The starting design is a nanobody modelled against a putative Se/S carrier protein-like domain-containing protein from Clostridiaceae, with its CDR2 and nearby framework lying across the target's strands. The structures here are computed, and every effect on binding is a prediction rather than a measurement.

Target: MEKEFHVITFESTHYAIMIEKKLKGKYNVQTIPTPREITASCGLSIMFQNQELDEIIQELINLEVDKNMFDIYKIVKTDKGKKAEQINWR

Starting nanobody: QVQLVETGGGLVQPGGSLRLSCTASGFISNSNAMTWYRQAPGKQRELVAVIIAELDFDNYTDSVRGRFTISRDNTKNMVYLQMNSLKPEDTAVYYCNVNSLSSWGQGTQVTVSS

Backbone model:
Amino acid sequence: MEKEFHVITFESTHYAIMIEKKLKGKYNVQTIPTPREITASCGLSIMFQNQELDEIIQELINLEVDKNMFDIYKIVKTDKGKKAEQINWR
Amino acid sequence: QVQLVETGGGLVQPGGSLRLSCTASGFISNSNAMTWYRQAPGKQRELVAVIIAELDFDNYTDSVRGRFTISRDNTKNMVYLQMNSLKPEDTAVYYCNVNSLSSWGQGTQVTVSS
């Protein structure tokens, strides 16, 4: 059975810390090392489960910061390995 | 509220190995993220490894990848960090955590030195 989750990646640690603080307590999020399948400037990412995707996207859209500082990837884990797909969320 | 106790630290020479253990005092779901962090003197606490059993997922910060292995024993409510090929820069107090809770145990000291 496939396993899926999403991660938010960042251009800097400043944004990773800011977004973690914003989402923690409101959503079930976990800071993780950035998966190796993703090329990102920051080595920290925020993982969340699929059911929270729409709400978290809305939170990021409503921020008063440059949206190019964040990316969202879907991670799909299968018997053959992991695959990361960038989400068009902006 | 879950209590976490870290054990297994010690003094070891460069190139050596240690296995850290984290015992939880309450129920830990397979959906919970179990993590190891470390804090060296004068530095901020940093994420080392994460395991989420429900997702069959484990990952590591780059500085320990290939040397450290996080694992979980669901039957004993325990999480482990196997640390191989230890280096002086791995010297720190190591902490485990659940779902990034703000509650921390005392940690276990790892010292890698000649």

Numbering runs sequentially along each chain, not by an antibody scheme. In CDR2, Val50, Ile52, Leu55 and Phe57 cover a patch formed by the target's Phe5, Ile32 and Met47. The binder's Glu54, Asp56 and Asn59 make polar links to the target's Lys3, Lys77 and Pro33, respectively. Framework Leu47 lies along the target's Thr31 to Pro33, and framework Arg65 sits against the target's like-charged Arg36. Ala33 in CDR1 and Ser100 in CDR3 meet the target's Gln30. Every replacement is made in the binder, starting from the current lead.

The first round changes Ile52 to Val and Ser100 to Asn. Ile52 touches the target's Met47, while Ser100 hydrogen-bonds to its Lys24 and Gln30. Do these replacements make a weaker binder?

Not weaker; the prediction is stronger, in fact, and this becomes the current lead. Val52 still meets Met47, though the binder's Leu55 no longer does. Asn100 only grazes the target's Asn28, but the binder's Asn99 gains a hydrogen bond to it. That bond may help, although neither replacement can be credited separately.

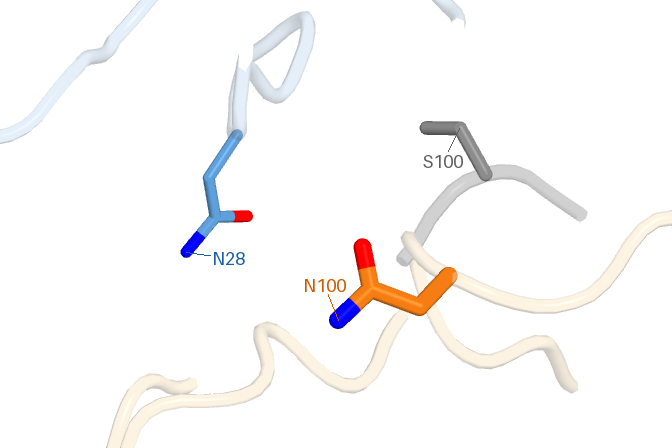
Ser100 to Asn near the target's Asn28, with the old binder laid onto the new pose, the old side chain gray, the new one orange and target residues blue. Each close-up shows one of several predicted models, with close polar atoms joined by dashes; the text counts only contacts that most of the models share.

How does Asn99 to Gln, at a CDR3 residue that bonds to the target's Asn28 and rests against its Gln30, alter recognition?

Predicted recognition improves, and Gln99 is carried forward. It keeps both contacts, while the binder's Phe57 loses touch with the target's Met47. The contacts do not explain the gain, though the longer side chain may place its amide more comfortably.

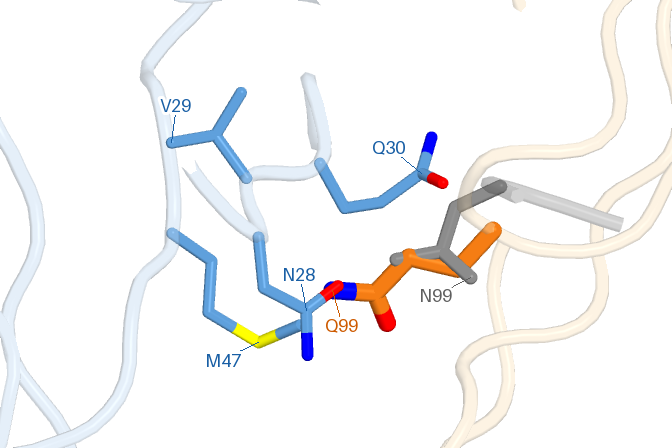
Asn99 to Gln beside the target's Asn28, Val29 and Gln30.

Next come Val50 to Tyr and Leu55 to Asn, at CDR2 residues lying against the target's Ile32 and Phe5, respectively. Is binding improved over the current lead?

No, predicted binding declines sharply, and the model cannot place the binder reliably. Tyrosine may be too bulky beside Ile32, or asparagine too short and polar to cover Phe5; this round cannot separate the two.

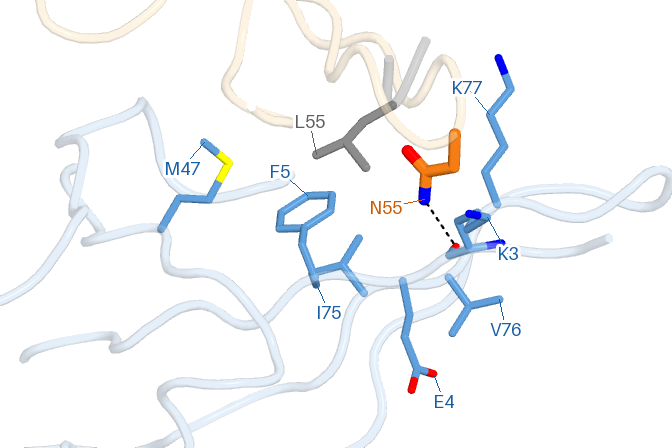
Leu55 to Asn, with the target's Lys3, Phe5, Met47 and Lys77.

How does Gln99 to Ile change affinity, given that the glutamine bonds to the target's Asn28 and leans on its Gln30?

It is predicted to lower it greatly, leaving no dependable pose. Isoleucine is branched and has no side-chain donor or acceptor, so it probably cannot satisfy this polar edge of the target.

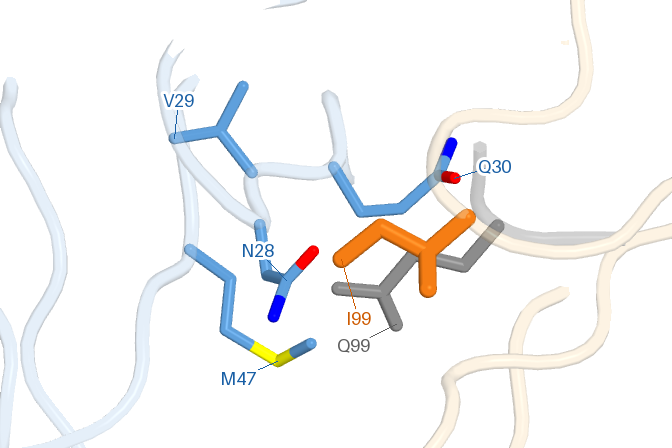
Gln99 to Ile, with the target's Asn28, Val29 and Gln30.

Ser31 to Thr and Asn100 to Ala are tried together. Ser31, in CDR1, brushes the target's Gln49, and in the current lead Asn100 hydrogen-bonds to its Asn28. Does the pair reduce binding?

Yes, the computed binding is much reduced. Thr31 only skims the target's Gln30 and Gln49, and Ala100 hardly reaches Gln30. Losing the bond to Asn28 is a plausible cause, but the threonine may contribute.

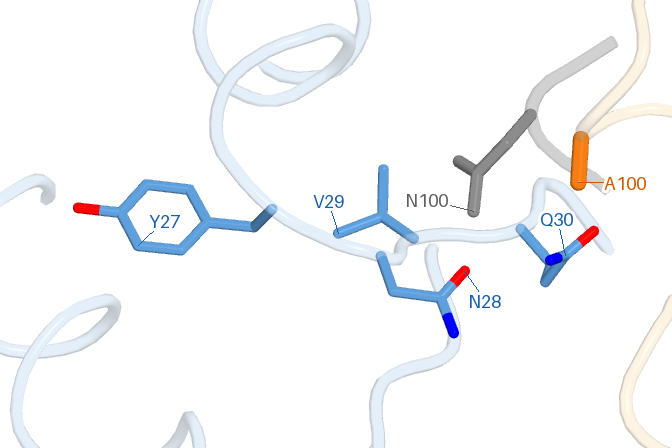
Asn100 to Ala near the target's Tyr27 to Gln30.

The next round makes Asn59 to Ile and Leu101 to Asn. Asn59 bonds to the target's backbone at Pro33 and Thr34, while Leu101 in CDR3 has no lasting target contact. Is the result a weaker binder?

It is stronger in the prediction, and both replacements join the current lead. Ile59 settles against the target's Pro33 and Pro35, and the binder's Phe57 gains contact with the target's Met47 and Lys82. Asn101 still has no stable partner. Proline rings offer a nonpolar surface, so isoleucine is the likelier source of the gain, though it is not tested alone.

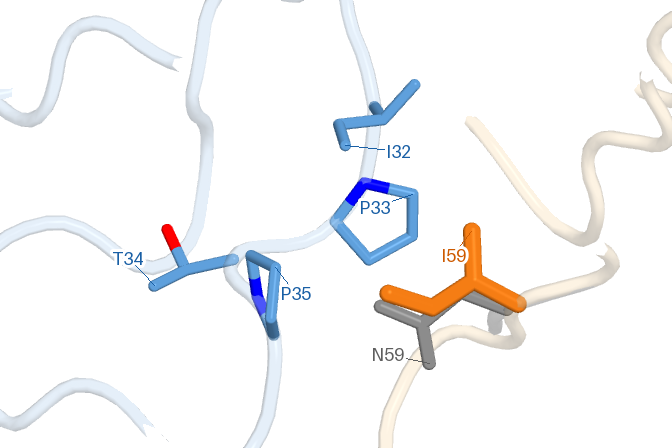
Asn59 to Ile beside the target's Ile32 to Pro35.

How does Ile59 to Trp, at the residue now resting on the target's Pro33 and Pro35, affect recognition?

Modelled recognition worsens greatly, and no trustworthy placement emerges. Being hydrophobic is apparently not enough here, as the indole ring is probably too large for the space beside the prolines.

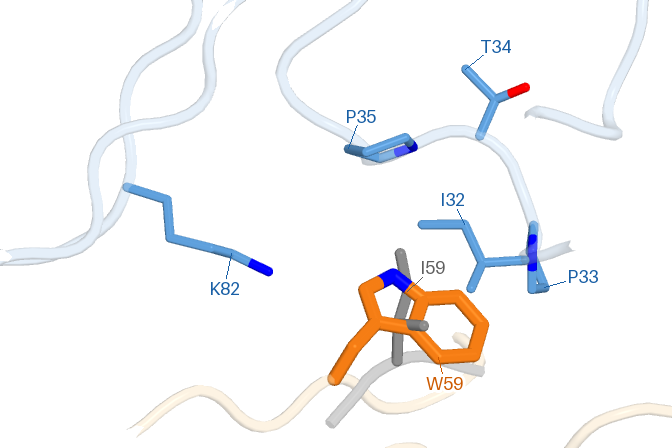
Ile59 to Trp, with the target's Pro33, Pro35 and Lys82.

Ile59 to Glu is paired with Gln99 to His. Ile59 covers the target's prolines, while Gln99 in this lead bonds to the target's Asn28 and Val29 backbone and touches Val29 and Gln30. Does this version improve on the current lead?

No, binding is predicted to decline. Glu59 keeps the proline contacts, bonds to the target's Arg36 backbone and forms a salt bridge with its Lys82, but lies near its like-charged Glu37. His99 keeps the hydrogen bonds but fits less closely against Val29, and the binder's Asn100 loses its bond to Asn28. The cost of placing a charge against nonpolar rings may outweigh the new links, though either replacement could be responsible.

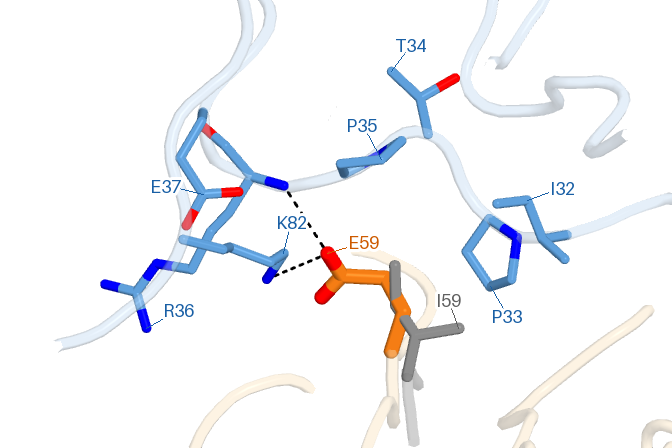
Ile59 to Glu among the target's Pro33, Pro35, Arg36, Glu37 and Lys82.

Now Phe57 to His accompanies Ile59 to Leu. Phe57 spans the target's Phe5, Ile32, Met47 and Lys82, and Ile59 meets its Pro33 and Pro35. How does affinity change?

The prediction is a steep fall. His57 touches the target's Phe5, Lys77 and Lys82 but leaves Ile32 and Met47, while Leu59 keeps the prolines and adds Ile32. A polar ring on a largely hydrophobic patch seems the more likely problem.

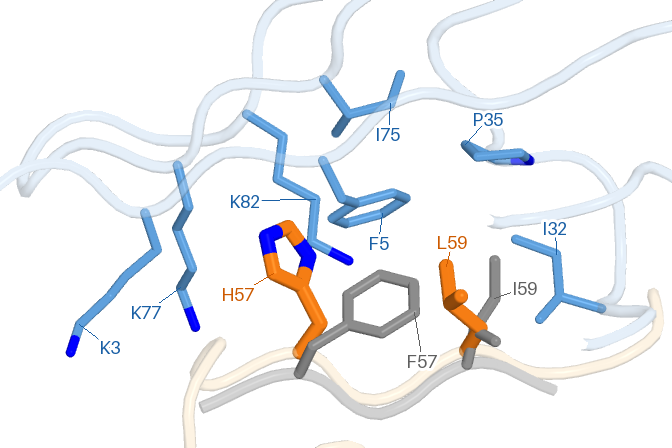
Phe57 to His and Ile59 to Leu, with the target's Phe5, Ile32, Pro35, Lys77 and Lys82.

Do Leu55 to Ile and Phe57 to Thr reduce binding, when both old residues touch the target's Phe5 and Phe57 also reaches its Ile32, Met47 and Lys82?

Yes, by a wide margin in the model. Ile55 contacts the target's Lys3 and Phe5, but Thr57 retains only Phe5. A small polar side chain probably covers the patch poorly, and the altered branching at 55 may add to the loss.

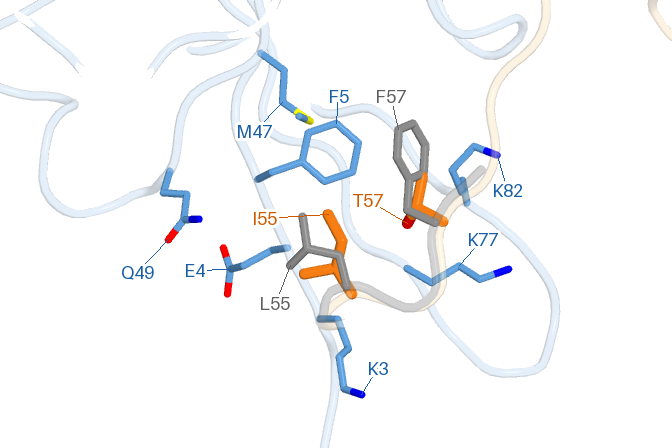
Leu55 to Ile and Phe57 to Thr, with the target's Lys3, Phe5, Met47 and Lys82.

Another round combines Ser31 to Asn with Ile59 to Val. Ser31 lightly touches the target's Gln49, and Ile59 lies on its Pro33 and Pro35. Is this binder weaker?

Not weaker, just about equivalent in the prediction, so the current lead stays. Asn31 remains at the fringe of Gln49, and Val59 holds Pro33 while giving up Pro35. A smaller aliphatic residue seems sufficient at 59.

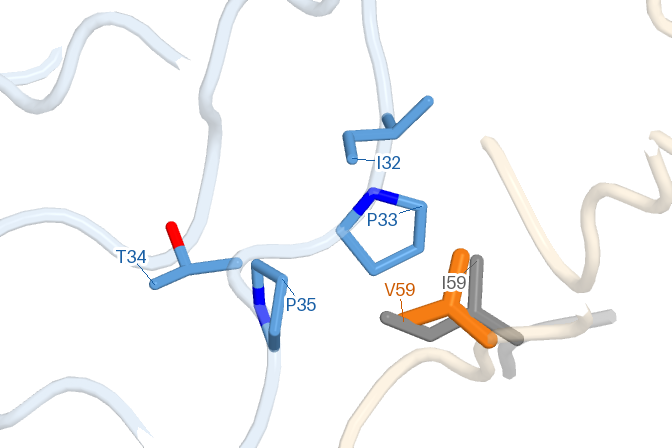
Ile59 to Val beside the target's Pro33 and Pro35.

What does Thr35 to Glu do to recognition, at a CDR1 residue that hydrogen-bonds to the target's Gln30?

Predicted recognition becomes far worse. Glu35 still bonds to Gln30, so the contacts give no explanation. Possibly a longer, charged side chain is costly to accommodate here without a positive partner.

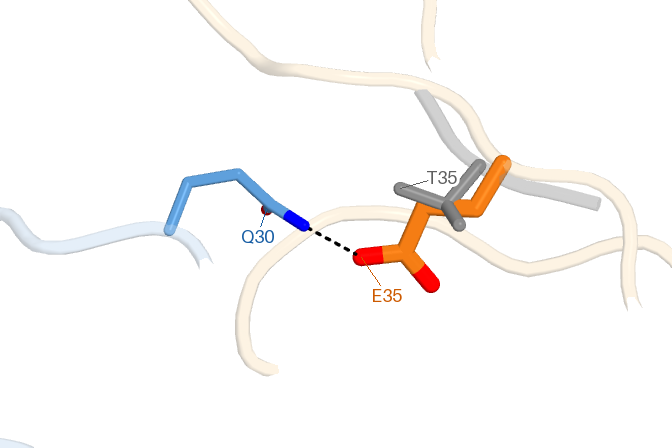
Thr35 to Glu next to the target's Gln30.

Ile59 to Asn and Gln99 to Asn restore starting residues. Ile59 rests on the target's prolines, and Gln99 engages its Asn28, Val29 and Gln30. Is binding better than in the current lead?

No, computed binding declines. Asn59 trades the nonpolar contact for a bond to the Pro33 backbone. Asn99 keeps its hydrogen bonds but is less snug against Val29, and the binder's Asn100 lets go of Asn28. New bonds from the binder's Ser31 and Tyr37 to the target's Gln49 and Gln30 do not compensate. This agrees with the earlier gains at both positions.

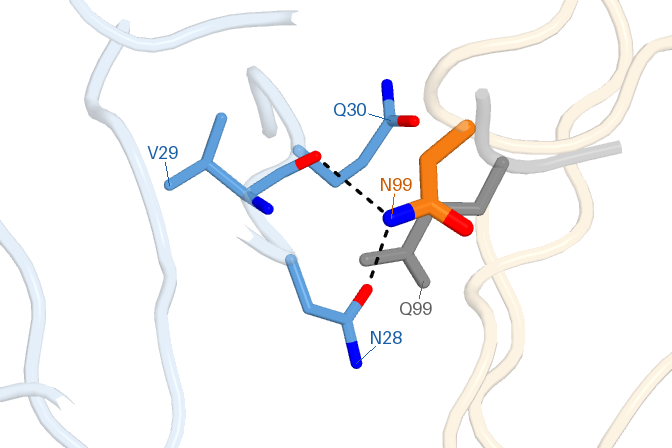
Gln99 to Asn beside the target's Asn28, Val29 and Gln30.

How does Leu55 to His, where the leucine lies against the target's Phe5, change affinity?

It is expected to lower it greatly. His55 stays on Phe5 and adds a hydrogen bond to the target's Gln49. The inference is that leucine's shape and nonpolar surface are worth more than that bond.

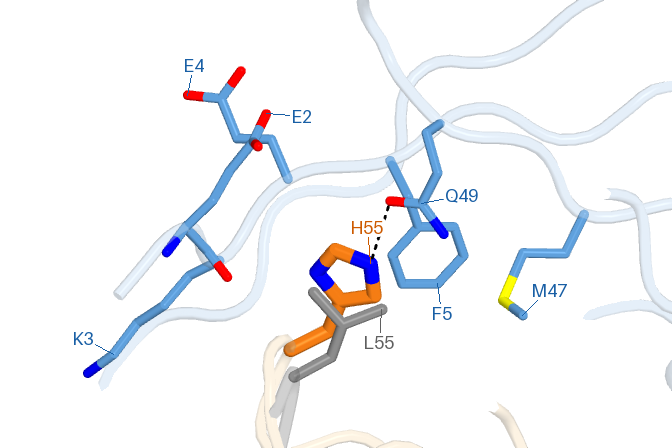
Leu55 to His among the target's Lys3, Phe5, Met47 and Gln49.

Does Leu55 to Gln, replacing the same contact with the target's Phe5, reduce binding?

Yes, it reduces predicted binding, though less than histidine does. Gln55 touches Phe5 and bonds to the target's Glu4 backbone and Gln49. A flexible chain may fit more easily than a ring, but polar groups must shed water to form such bonds and may gain little overall.

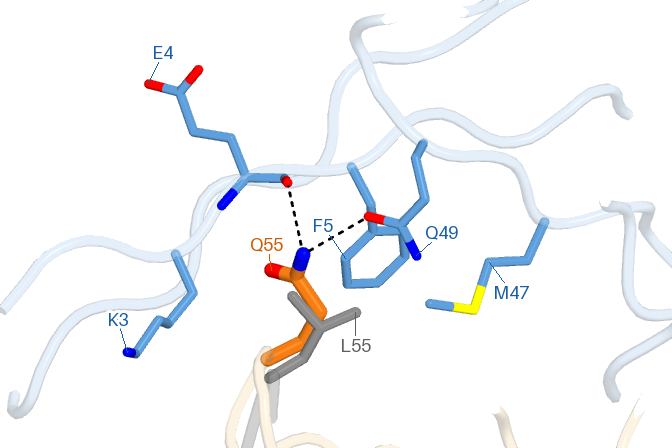
Leu55 to Gln with the target's Glu4, Phe5 and Gln49.

Val50 to Ala comes with Leu55 to Phe, at residues that meet the target's Ile32 and Phe5, respectively. Do they make the binder weaker?

Yes, much weaker in the model. Ala50 scarcely reaches Ile32. Phe55 spreads over the target's Lys3, Glu4, Phe5 and Gln49, while the binder's Phe57 loses the target's Met47. A gap at 50, crowding at 55, or both could account for it.

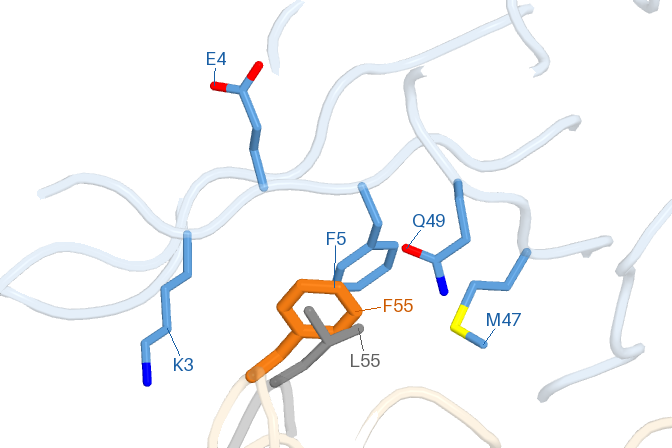
Leu55 to Phe beside the target's Lys3, Glu4, Phe5 and Gln49.

Phe57 to Ile is combined with Ile59 to Leu. Phe57 touches the target's Phe5, Ile32, Met47 and Lys82, and Ile59 its Pro33 and Pro35. How is recognition altered?

Predicted recognition is essentially unchanged, and the current lead is kept. Ile57 meets the target's Phe5 and Lys77, while Leu59 covers Ile32 and both prolines. This design differs from the earlier His57 version only at 57, which points to histidine as the cause of that loss. With Leu59 present, position 57 seems to need hydrophobic bulk more than a ring.

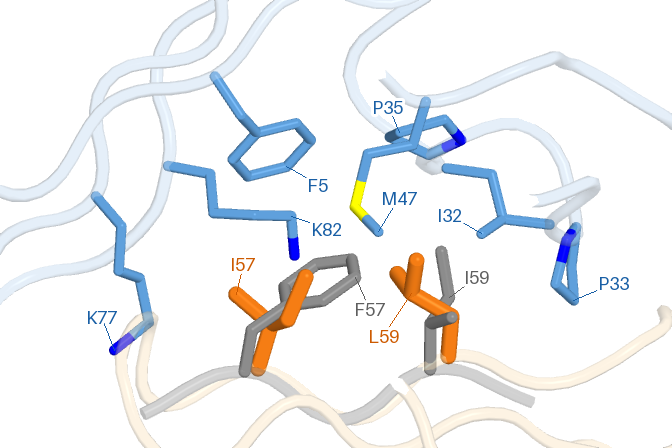
Phe57 to Ile and Ile59 to Leu, with the target's Phe5, Ile32, Pro33, Pro35 and Lys77.

Do Ala33 to Ser and Leu55 to Gln, at residues touching the target's Gln30 and Phe5 respectively, improve binding over the current lead?

No, modelled binding falls a long way. Ser33 adds a hydrogen bond to Gln30, Gln55 touches Phe5 without its earlier bonds, and the binder's Phe57 loses the target's Met47. Since Gln55 alone costs less, serine probably adds a penalty, perhaps by shifting the fit.

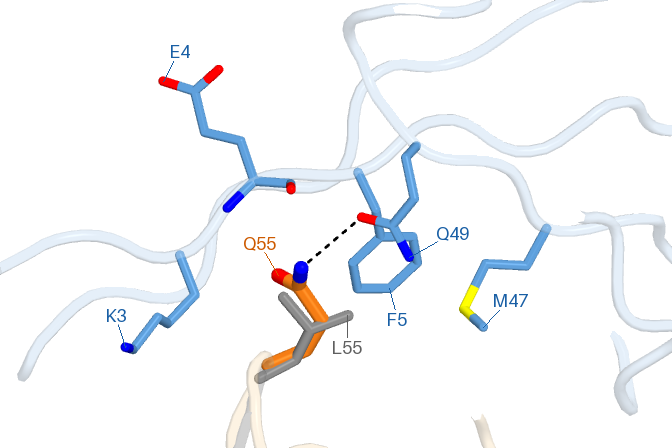
Leu55 to Gln near the target's Phe5, Met47 and Gln49.

Leu55 to Asn is paired with Asp56 to Tyr. Leu55 lies on the target's Phe5, while Asp56 holds its Lys77 through a salt bridge and a backbone hydrogen bond. What happens to affinity?

It is predicted to drop steeply. Asn55 leaves Phe5 and only brushes the target's Lys3 and Lys77. Tyr56 leans on Lys3 and keeps the backbone bond, but the salt bridge is gone. The binder's Phe57 slides from the target's Ile32 and Met47 toward its Lys3 and Glu4, and Ile59 loses the target's Pro35. Together the replacements appear to pull CDR2 off the hydrophobic patch.

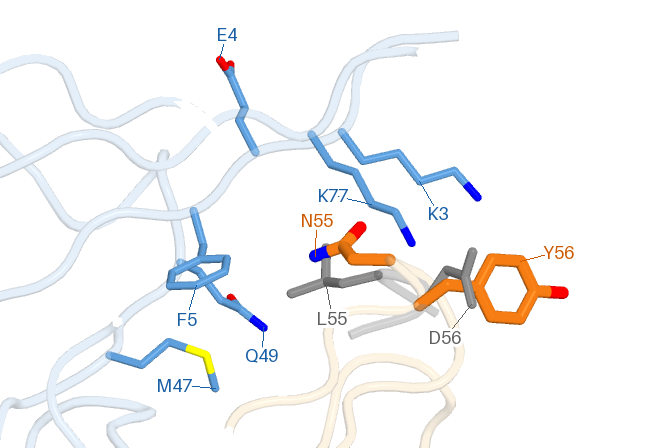
Leu55 to Asn and Asp56 to Tyr, with the target's Lys3, Phe5, Met47 and Lys77.

The best design overall is the lead from the sixth round, carrying Ile52 to Val, Asn59 to Ile, Asn99 to Gln, Ser100 to Asn and Leu101 to Asn. It is predicted to bind far better than the start, with a confidently modelled interface.

Final nanobody: QVQLVETGGGLVQPGGSLRLSCTASGFISNSNAMTWYRQAPGKQRELVAVIVAELDFDIYTDSVRGRFTISRDNTKNMVYLQMNSLKPEDTAVYYCNVQNNSSWGQGTQVTVSS

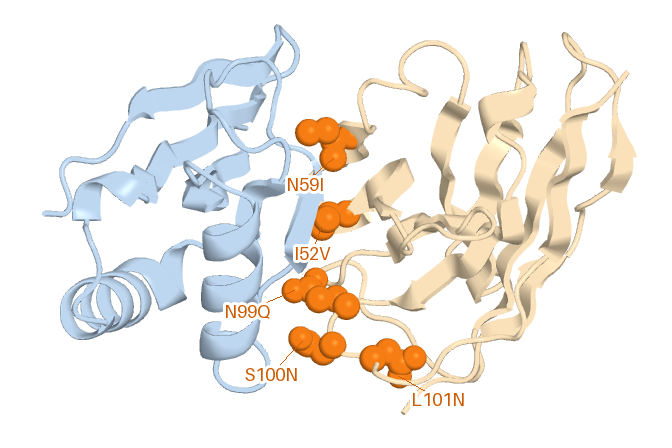
The whole final complex, with the target pale blue, the binder pale orange and side chains that differ from the start as orange spheres.

For this target, the predictions favor a closely fitted hydrophobic CDR2 flanked by polar contacts. Leucine is preferred at binder position 55, against the target's Phe5. Position 57 suits phenylalanine, or isoleucine alongside Leu59, and position 59 suits a medium aliphatic side chain over the target's prolines. The binder's Leu47, Val50 and Val52 complete this surface, and its Asp56 pairs with the target's Lys77, though their separate contributions are untested.

At the target's polar Asn28 to Gln30 edge, the predictions favor the binder's Gln99 and Asn100, with small, uncharged Ala33 and Thr35 beside Gln30. They disfavor polar residues at 55 and 57, tryptophan at 59, isoleucine at 99 and glutamate at 35. Extra hydrogen bonds repeatedly fail to make up for a disturbed hydrophobic fit.